Minibinder design review: Enhancer of rudimentary homolog

The target is Enhancer of rudimentary homolog from the mojavensis species complex.

Target sequence: MPHIIVLLQSTHHWASRTYLEYESIDDCMDALCRIFEGFMRLKNLYVDNKNYLLELFNFLDTLEDISCVVMQGDSNMYTPHNKLWIKEQLFLRLDRLDCDGMGY

Starting binder: MEKEIEKVLIDENGNPYKNYAHSKDFEKKGKKYPRVILIRLDENGKIVGNLLLFLVNEDGTLELQKLPTVTVDSIDELFKAAEEYDEAVEKALQ

Predicted complex (target, then binder):
């Protein structure tokens, strides 16, 4: 079992519901950023660096649904998390990258 | 009638995701047992379904009860197998 499974539905159509699997929360948050950036490129939209986090959160708000389950240690127990938690983790991930001087 | 702009998620290579998640909830004696089928294709083009069954604990955590995997040639066969599994699970939850 992967450490985190994201359940994501982009439109109201049930066929748009997908899952994404990651081995860490950091990998998951990085991947969500890449999905957002890919969506913006597909739409030929520019994301100003000053508004990056706001636009990322707006993107998540356009999804019909997003949630995840996170494995507790190496166990059969999982913690479910909603969109608010995901936004908090994205904020924390991006803030760490800026503070380390390694962010883009 | 207003037409919503359809949002298509793409992977890192610009292709639509071909993974699907199908959810169903069982409820018995006041307890919730969410069941999620994770659906993908393997390298041979067969349909692989991972059937995740959870128990929702009082604190909101999920305890994984079962994780059978099925490999079939069609989506209809997958859902038929899942229905048979669901029936067995519902009987065991009594």
């Amino acid at each position: 079992m992967p450490h985190i499974i994201v359940l994501l539905q982009s439109t109201h159509h049930w066929a748009s519901r997908t899952y994404l699997e990651y081995e860490s929360i950091d990998d998951c948050m990085d991947a969500l950023c890449r999905i957002f950036e890919g969506f913006m490129r597909l739409k030929n939209l520019y994301v100003d660096n000053k508004n990056y986090l706001l636009e990322l959160f707006n993107f998540l708000d356009t999804l019909e649904d997003i949630s995840c389950v996170v494995m507790q240690g190496d166990s059969n127990m999982y913690t479910p998390h909603n969109k608010l938690w995901i936004k908090e983790q994205l904020f924390l991930r991006l803030d760490r990258l800026d503070c380390d001087g390694m962010g883009y | 009638m207003e037409k919503e702009i359809e949002k298509v998620l793409i992977d890192e290579n610009g292709n639509p995701y071909k993974n699907y998640a199908h959810s169903k909830d069982f409820e018995k004696k006041g307890k919730k047992y969410p069941r999620v089928i994770l659906i993908r294709l393997d390298e041979n083009g067969k349909i692989v379904g991972n059937l995740l069954l959870f128990l929702v604990n009082e604190d909101g955590t999920l305890e994984l009860q079962k994780l059978p995997t099925v490999t079939v040639d069609s989506i209809d066969e997958l859902f038929k197998a899942a229905e048979e599994y669901d029936e067995a699970v519902e009987k065991a939850l009594q």

Every structure and every effect on binding described here is a computed prediction rather than a measurement.

Candidate 1. The variant with Y to A at position 17, L to I at 64 and L to A at 67 is a weaker predicted binder than its parent, the starting design. The alanines give up contacts with target L20 and M1, and I64 keeps only part of the leucine's hydrogen bonding to target N76. The binder also moves, losing its backbone pairing with target R17.

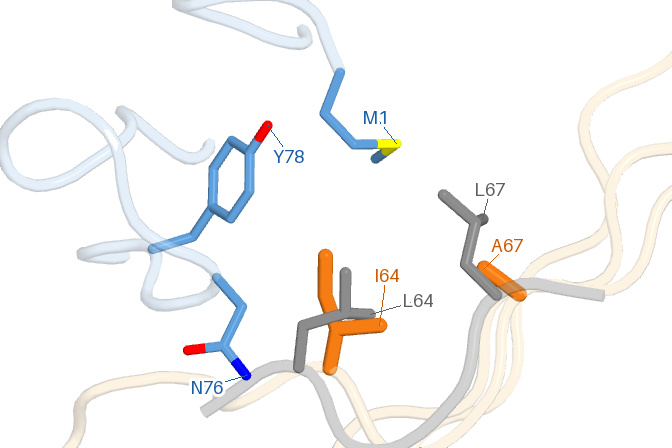
L to I at 64 and L to A at 67 near target M1, N76 and Y78, with old side chains gray, new ones orange and target residues blue. These views use one predicted model apiece and draw its polar contacts as dashes; the text follows the consensus of the predictions, so the two can differ.

Candidate 2. Scoring of E to D at position 4, I to E at 5 and E to Y at 12 places the predicted binding below the parent's. All three lie in the first helix. Y12 meets target S16 in a shifted pose but cannot replace the glutamate's salt bridge to target R34, a plausible cost. Positions 4 and 5 lose their faint contacts.

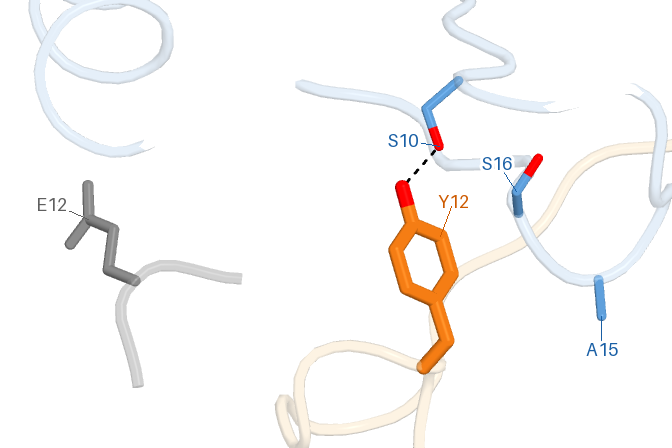
E to Y at 12 near target S10, A15 and S16, with the old binder laid onto the new pose.

Candidate 3. Applied together, A to S at position 21, L to K at 55 and V to I at 89 are predicted to be roughly neutral, and the parent stays. Positions 55 and 89 make no steady target contact before or after. S21 loses the alanine's backbone pairing with target R17, so the contacts do not explain the unchanged result.

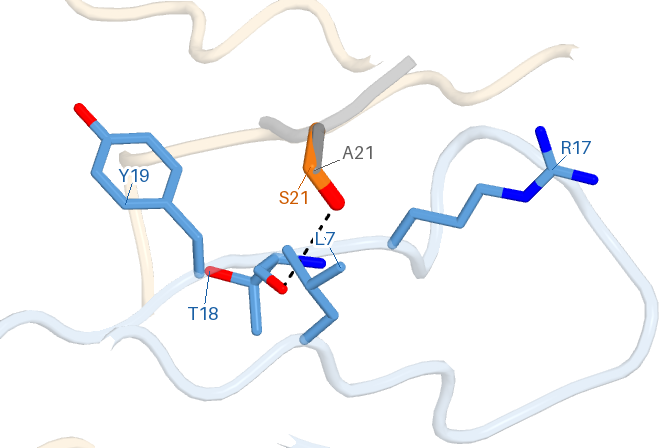
A to S at 21 near target L7, R17, T18 and Y19.

Candidate 4. Our model estimates that I to V at position 5, L to F at 9, E to A at 63 and L to Q at 64 greatly diminish binding, leaving no reliable complex. In the parent, L9 rests against target L8 and S10, E63 against target M77, and L64 against target N76 and Y78. Disturbing both the helix and the sixth strand may be too much.

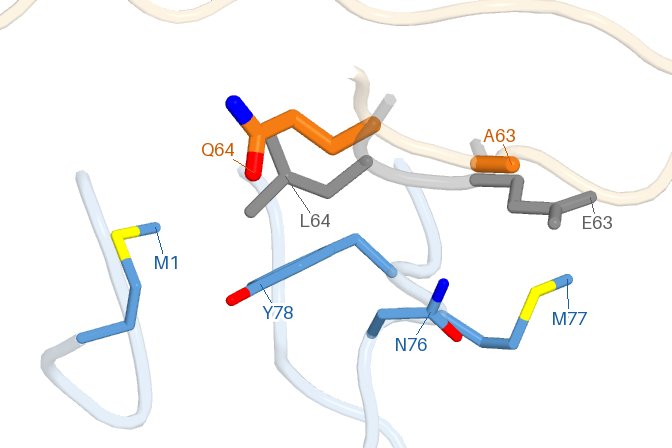
L to Q at 64 and E to A at 63 near target M1, N76, M77 and Y78, laid onto the parent's pose.

Candidate 5. With N to V at position 19, L to V at 38 and L to Y at 64, predicted binding gets much worse, and the binder has no dependable placement. The parent's N19 and L38 both touch target Y19. Valine may fall short of that ring, or tyrosine at 64 may crowd target Y78.

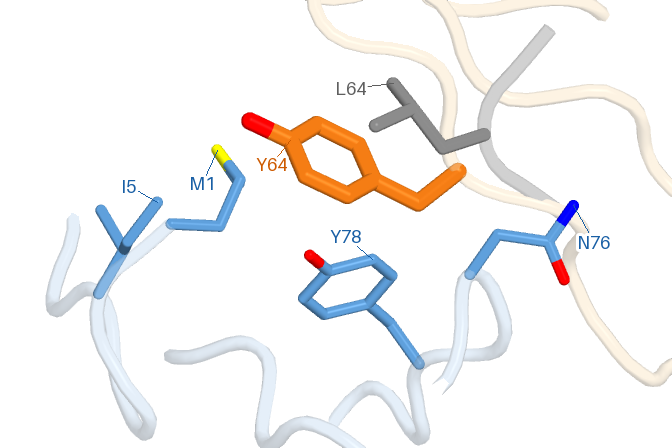
L to Y at 64 near target M1, I5, N76 and Y78, laid onto the parent's pose.

Candidate 6. The variant with Y to F at position 20, A to S at 21 and I to P at 39 is a far weaker predicted binder, with no trustworthy pose. S21 was tolerated in candidate 3, which points toward the other mutations. The parent's Y20 and I39 only graze the target, but proline removes a backbone hydrogen-bond donor and could distort the fourth strand.

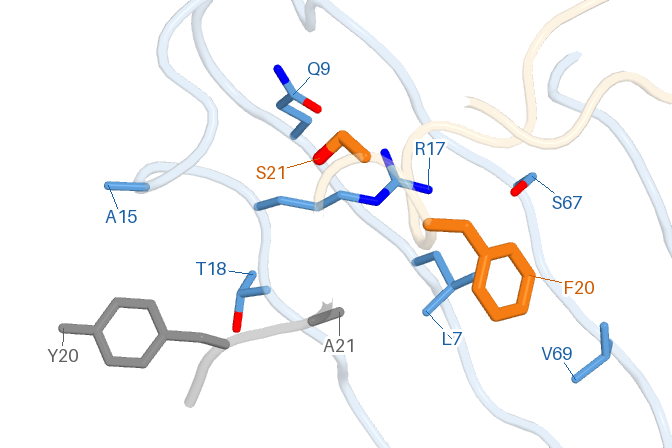
A to S at 21 and Y to F at 20 near target L7, Q9, R17 and T18, laid onto the parent's pose.

Candidate 7. Scoring of A to Y at position 21, R to L at 40 and T to Q at 61 puts predicted binding far below the parent's, with the docking uncertain. R40 and T61 are peripheral, whereas A21 sits against target T18 and Y19, where a tyrosine may not fit.

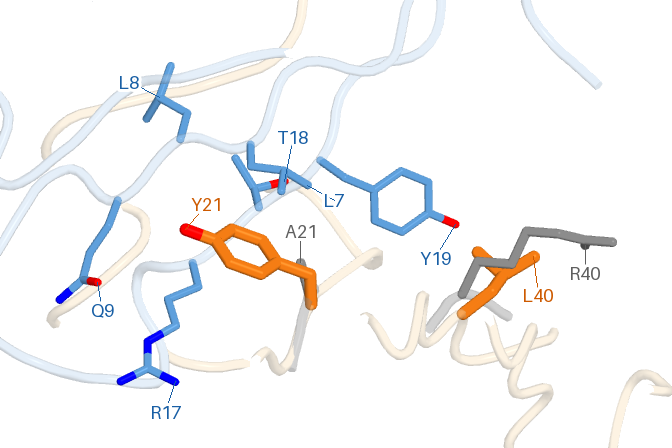
A to Y at 21 and R to L at 40 near target L7, R17, T18 and Y19.

Candidate 8. In combination, K to E at position 7, L to V at 38, L to I at 62 and E to Q at 63 are predicted to be highly detrimental. No convincing complex forms. The charge reversal alters a lysine that hydrogen-bonds to target S10 and T62, while the other mutations affect residues touching target Y19, M77, Y78 and P80. Their effects cannot be separated.

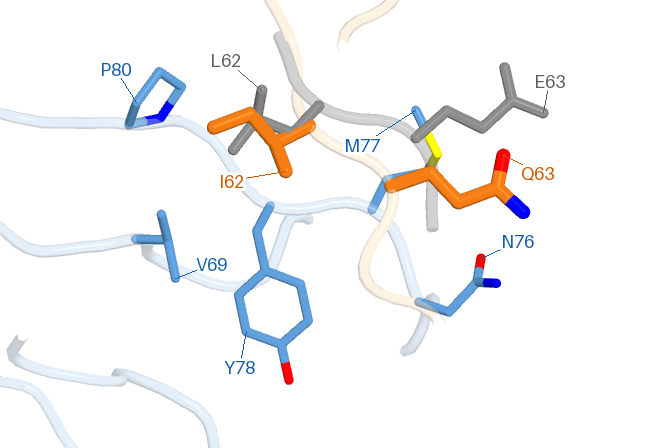
L to I at 62 and E to Q at 63 near target M77, Y78 and P80.

Candidate 9. Our model estimates that M to P at position 1, N to K at 19, S to L at 23 and I to V at 39 boost binding, and this becomes the parent. K19 hydrogen-bonds to the backbone of target A15, replacing the asparagine's contacts with target T18 and Y19. P1 and V39 only brush the target, and L23 stays clear. The binder resettles, bringing its E2 against target T11 and its I5 against target S10 and F39. Binder Y20 now pairs with the backbone of target R17 in place of binder A21. The gain may come from this new seating as a whole.

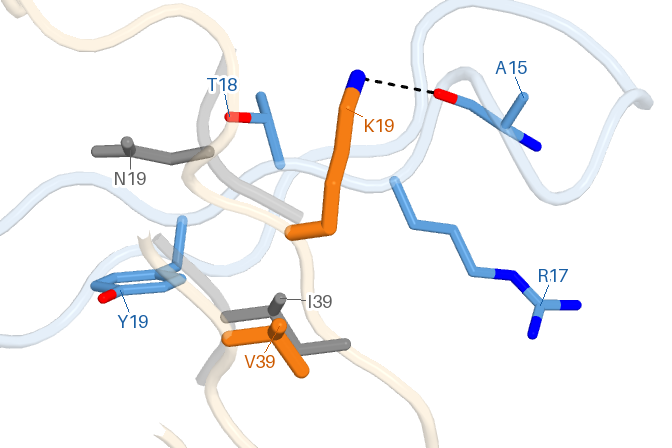
N to K at 19 and I to V at 39 near target A15, R17, T18 and Y19.

Candidate 10. With L to F at position 9, E to N at 12, K to A at 18 and K to R at 19, predicted binding gets much worse. The binder shifts, and F9 keeps target L8 but loses target T18 and I35. The salt bridges from E12 to target R34 and from K18 to target E21 disappear, along with hydrogen bonds from positions 18 and 19. These polar losses probably add up.

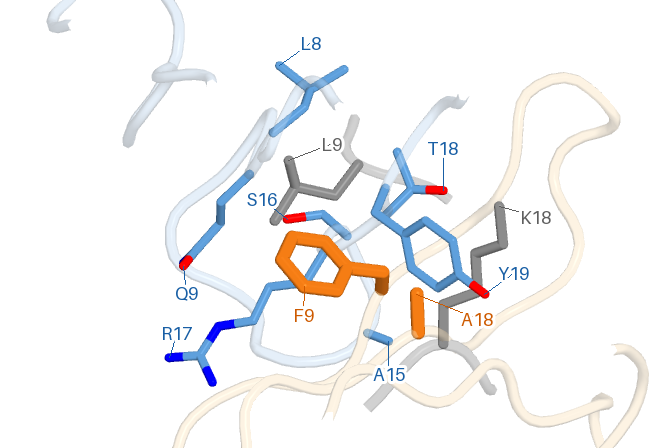
L to F at 9 and K to A at 18 near target L8, T18 and Y19, with the old binder laid onto the new pose.

Candidate 11. The variant with K to N at position 18, V to L at 36 and L to Y at 62 is predicted to bind about as well as the parent, which is retained. N18 loses the salt bridge to target E21 but keeps its backbone pairing with target Y19, suggesting that this charge is dispensable. L36 grazes target L7, and Y62 gives up the backbone pairing with target Y78 at no evident net cost.

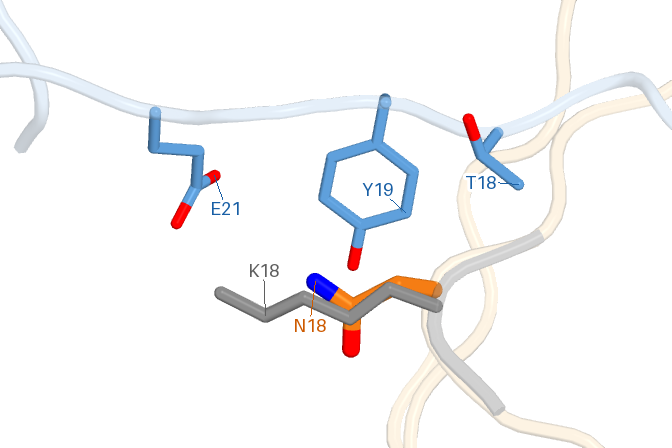
K to N at 18 near target T18, Y19 and E21.

Candidate 12. Scoring of K to N at position 18, Y to I at 20 and L to Y at 52 leaves predicted binding far below the parent's, without a credible pose. N18 was tolerated in candidate 11. The parent's Y20 spans target L7, L8, R17, T18 and Y19, a surface isoleucine is unlikely to cover. The mutation at 52, where leucine touches target M1, may also contribute.

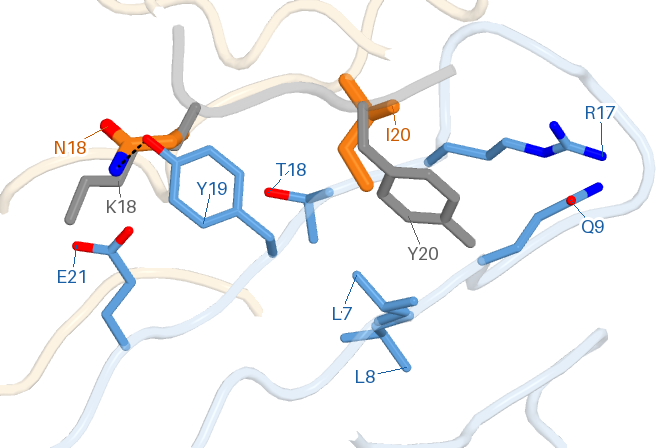
Y to I at 20 and K to N at 18 near target L7, L8, R17, T18, Y19 and E21.

Candidate 13. Applied to this binder, Y to I at position 20, L to F at 62 and A to L at 92 are predicted to be severely detrimental, again leaving the complex unresolved. A92 lies away from the target, and position 62 accepted an aromatic ring in candidate 11. Losing Y20 is therefore the likeliest cause.

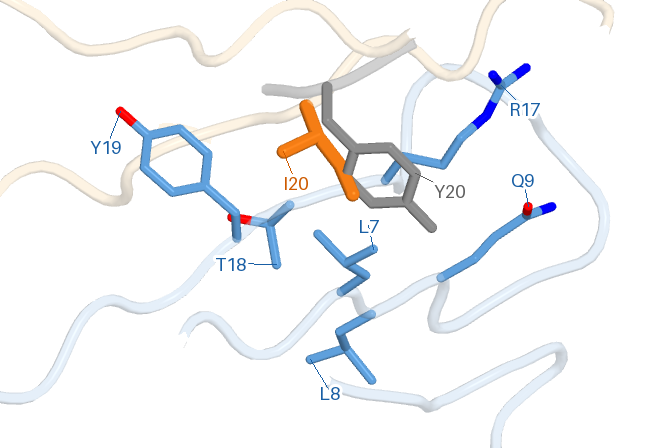
Y to I at 20 near target L7, L8, R17, T18 and Y19.

Candidate 14. Our model estimates that K to H at position 18, K to R at 19, A to V at 82 and E to D at 83 diminish binding. Positions 82 and 83 are off the interface, and R19 preserves the hydrogen bond to target A15. H18 still touches target Y19 but loses its hydrogen bonds and salt bridge. Since N18 kept the backbone pairing and was tolerated, that pairing may matter more than charge.

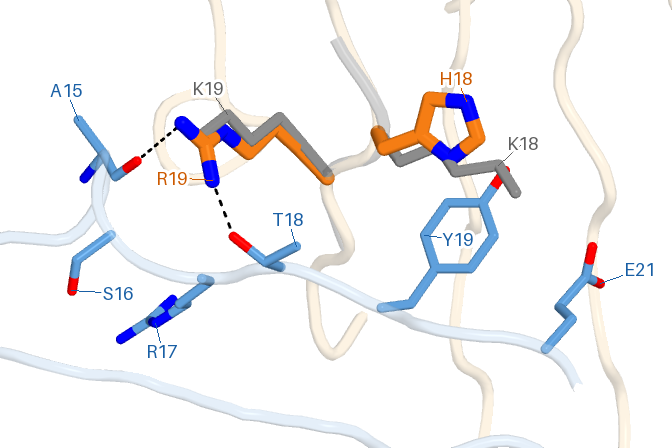
K to H at 18 and K to R at 19 near target A15, T18, Y19 and E21.

Candidate 15. With K to A at position 19, R to Q at 40 and L to P at 62, predicted binding gets far worse, and no placement is reliable. Alanine cannot supply the lysine's hydrogen bond to target A15. Proline may deform the sixth strand where it pairs with target Y78, while R40 had only a glancing contact to lose.

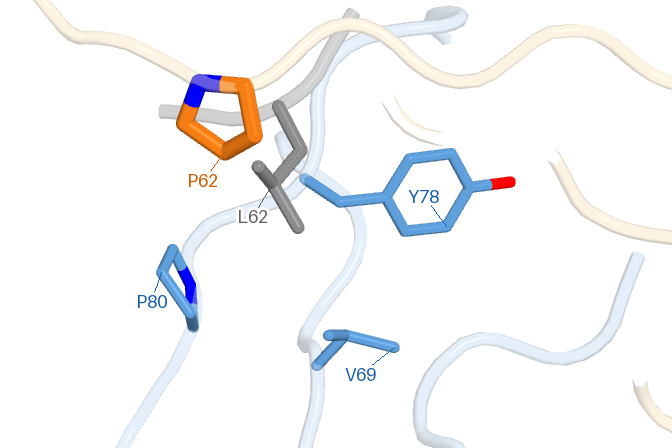
L to P at 62 near target V69, Y78 and P80, laid onto the parent's pose.

Candidate 16. The variant with E to I at position 4, N to T at 13 and L to F at 52 is a stronger predicted binder and becomes the parent. I4 trades a salt bridge with target K43 for nonpolar contact with target F39, L42 and K43. T13 settles against target L20, and F52 leaves target M1 for target I5 and Y78. Binder L38 also reaches target I5, and binder L64 takes over the pairing with target Y78 from L62. Fuller hydrophobic coverage probably explains the gain, though no mutation is isolated.

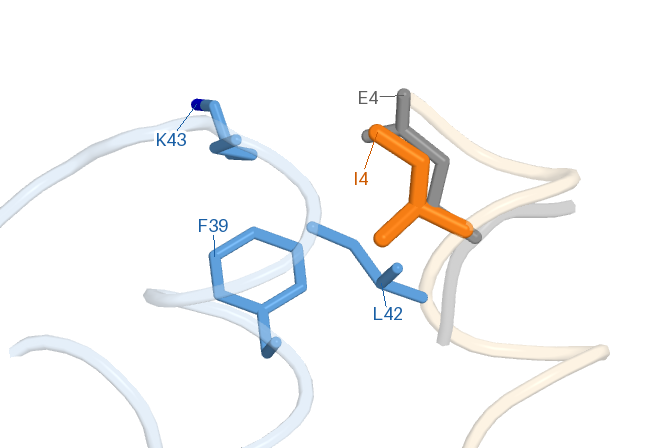
E to I at 4 near target F39, L42 and K43.

Candidate 17. Scoring of L to K at position 38, L to I at 55 and K to L at 66 puts predicted binding far below the parent's, with no settled pose. K38 would bring a charge against target I5 and Y19, a likely penalty. L55 is marginal, but K66 lies along target N76 and Y78, so its replacement may matter too.

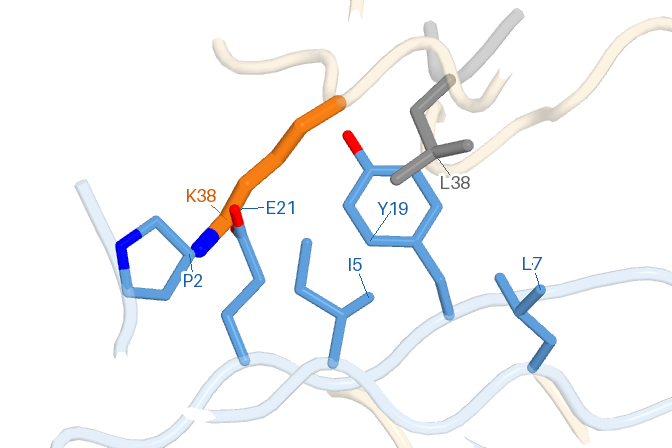
L to K at 38 near target I5, L7, Y19 and E21, laid onto the parent's pose.

Candidate 18. Together, Y to F at position 20, L to V at 38 and F to V at 52 are predicted to be strongly detrimental, and the docking becomes unreliable. Both valines shrink side chains that cover target I5, plausibly leaving a gap. F20 keeps the ring that lies against target L7 and R17 but drops the hydroxyl, whose own contribution is unknown.

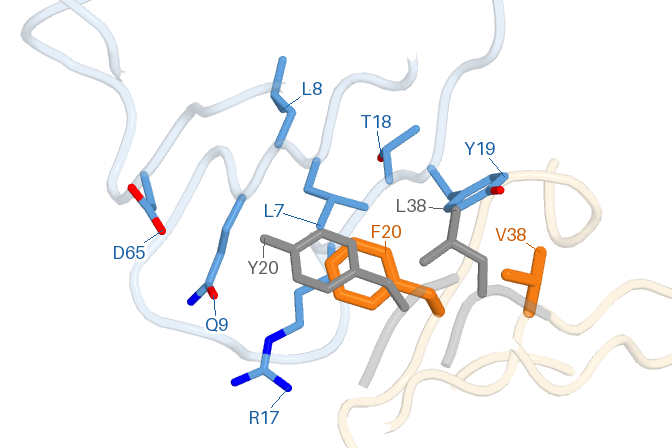
Y to F at 20 and L to V at 38 near target L7, R17, T18, Y19 and D65.

The best design is candidate 16, which also carries the mutations of candidate 9. It is predicted to bind far better than the starting design, with a confidently modelled interface.

Final binder: PEKIIEKVLIDETGNPYKKYAHLKDFEKKGKKYPRVILVRLDENGKIVGNLFLFLVNEDGTLELQKLPTVTVDSIDELFKAAEEYDEAVEKALQ

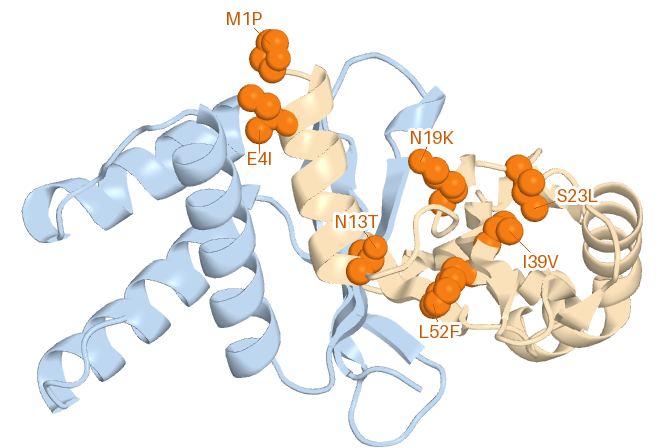
The final complex, with the target pale blue, the binder pale orange and side chains that differ from the start as orange spheres.

The predictions favor a nonpolar face on the binder's first helix, with I4, I5, V8 and L9 covering target L8, I35, G38, F39, L42 and F59. Beside it, they favor an acid at binder position 12 for target R34 and a lysine at 19 to reach the backbone of target A15.

On the target's sheet, they favor binder Y20 over target L7, L8, R17 and T18, and the large hydrophobic L38 and F52 over target I5, Y19 and Y78. Backbone pairing ties binder Y20 to target R17, and binder L64 and K66 to target Y78 and N76.

They disfavor replacing Y20 or E12, shortening or charging L38, and putting proline in the contacting strands. Because mutations always came in groups, each of these preferences is an inference.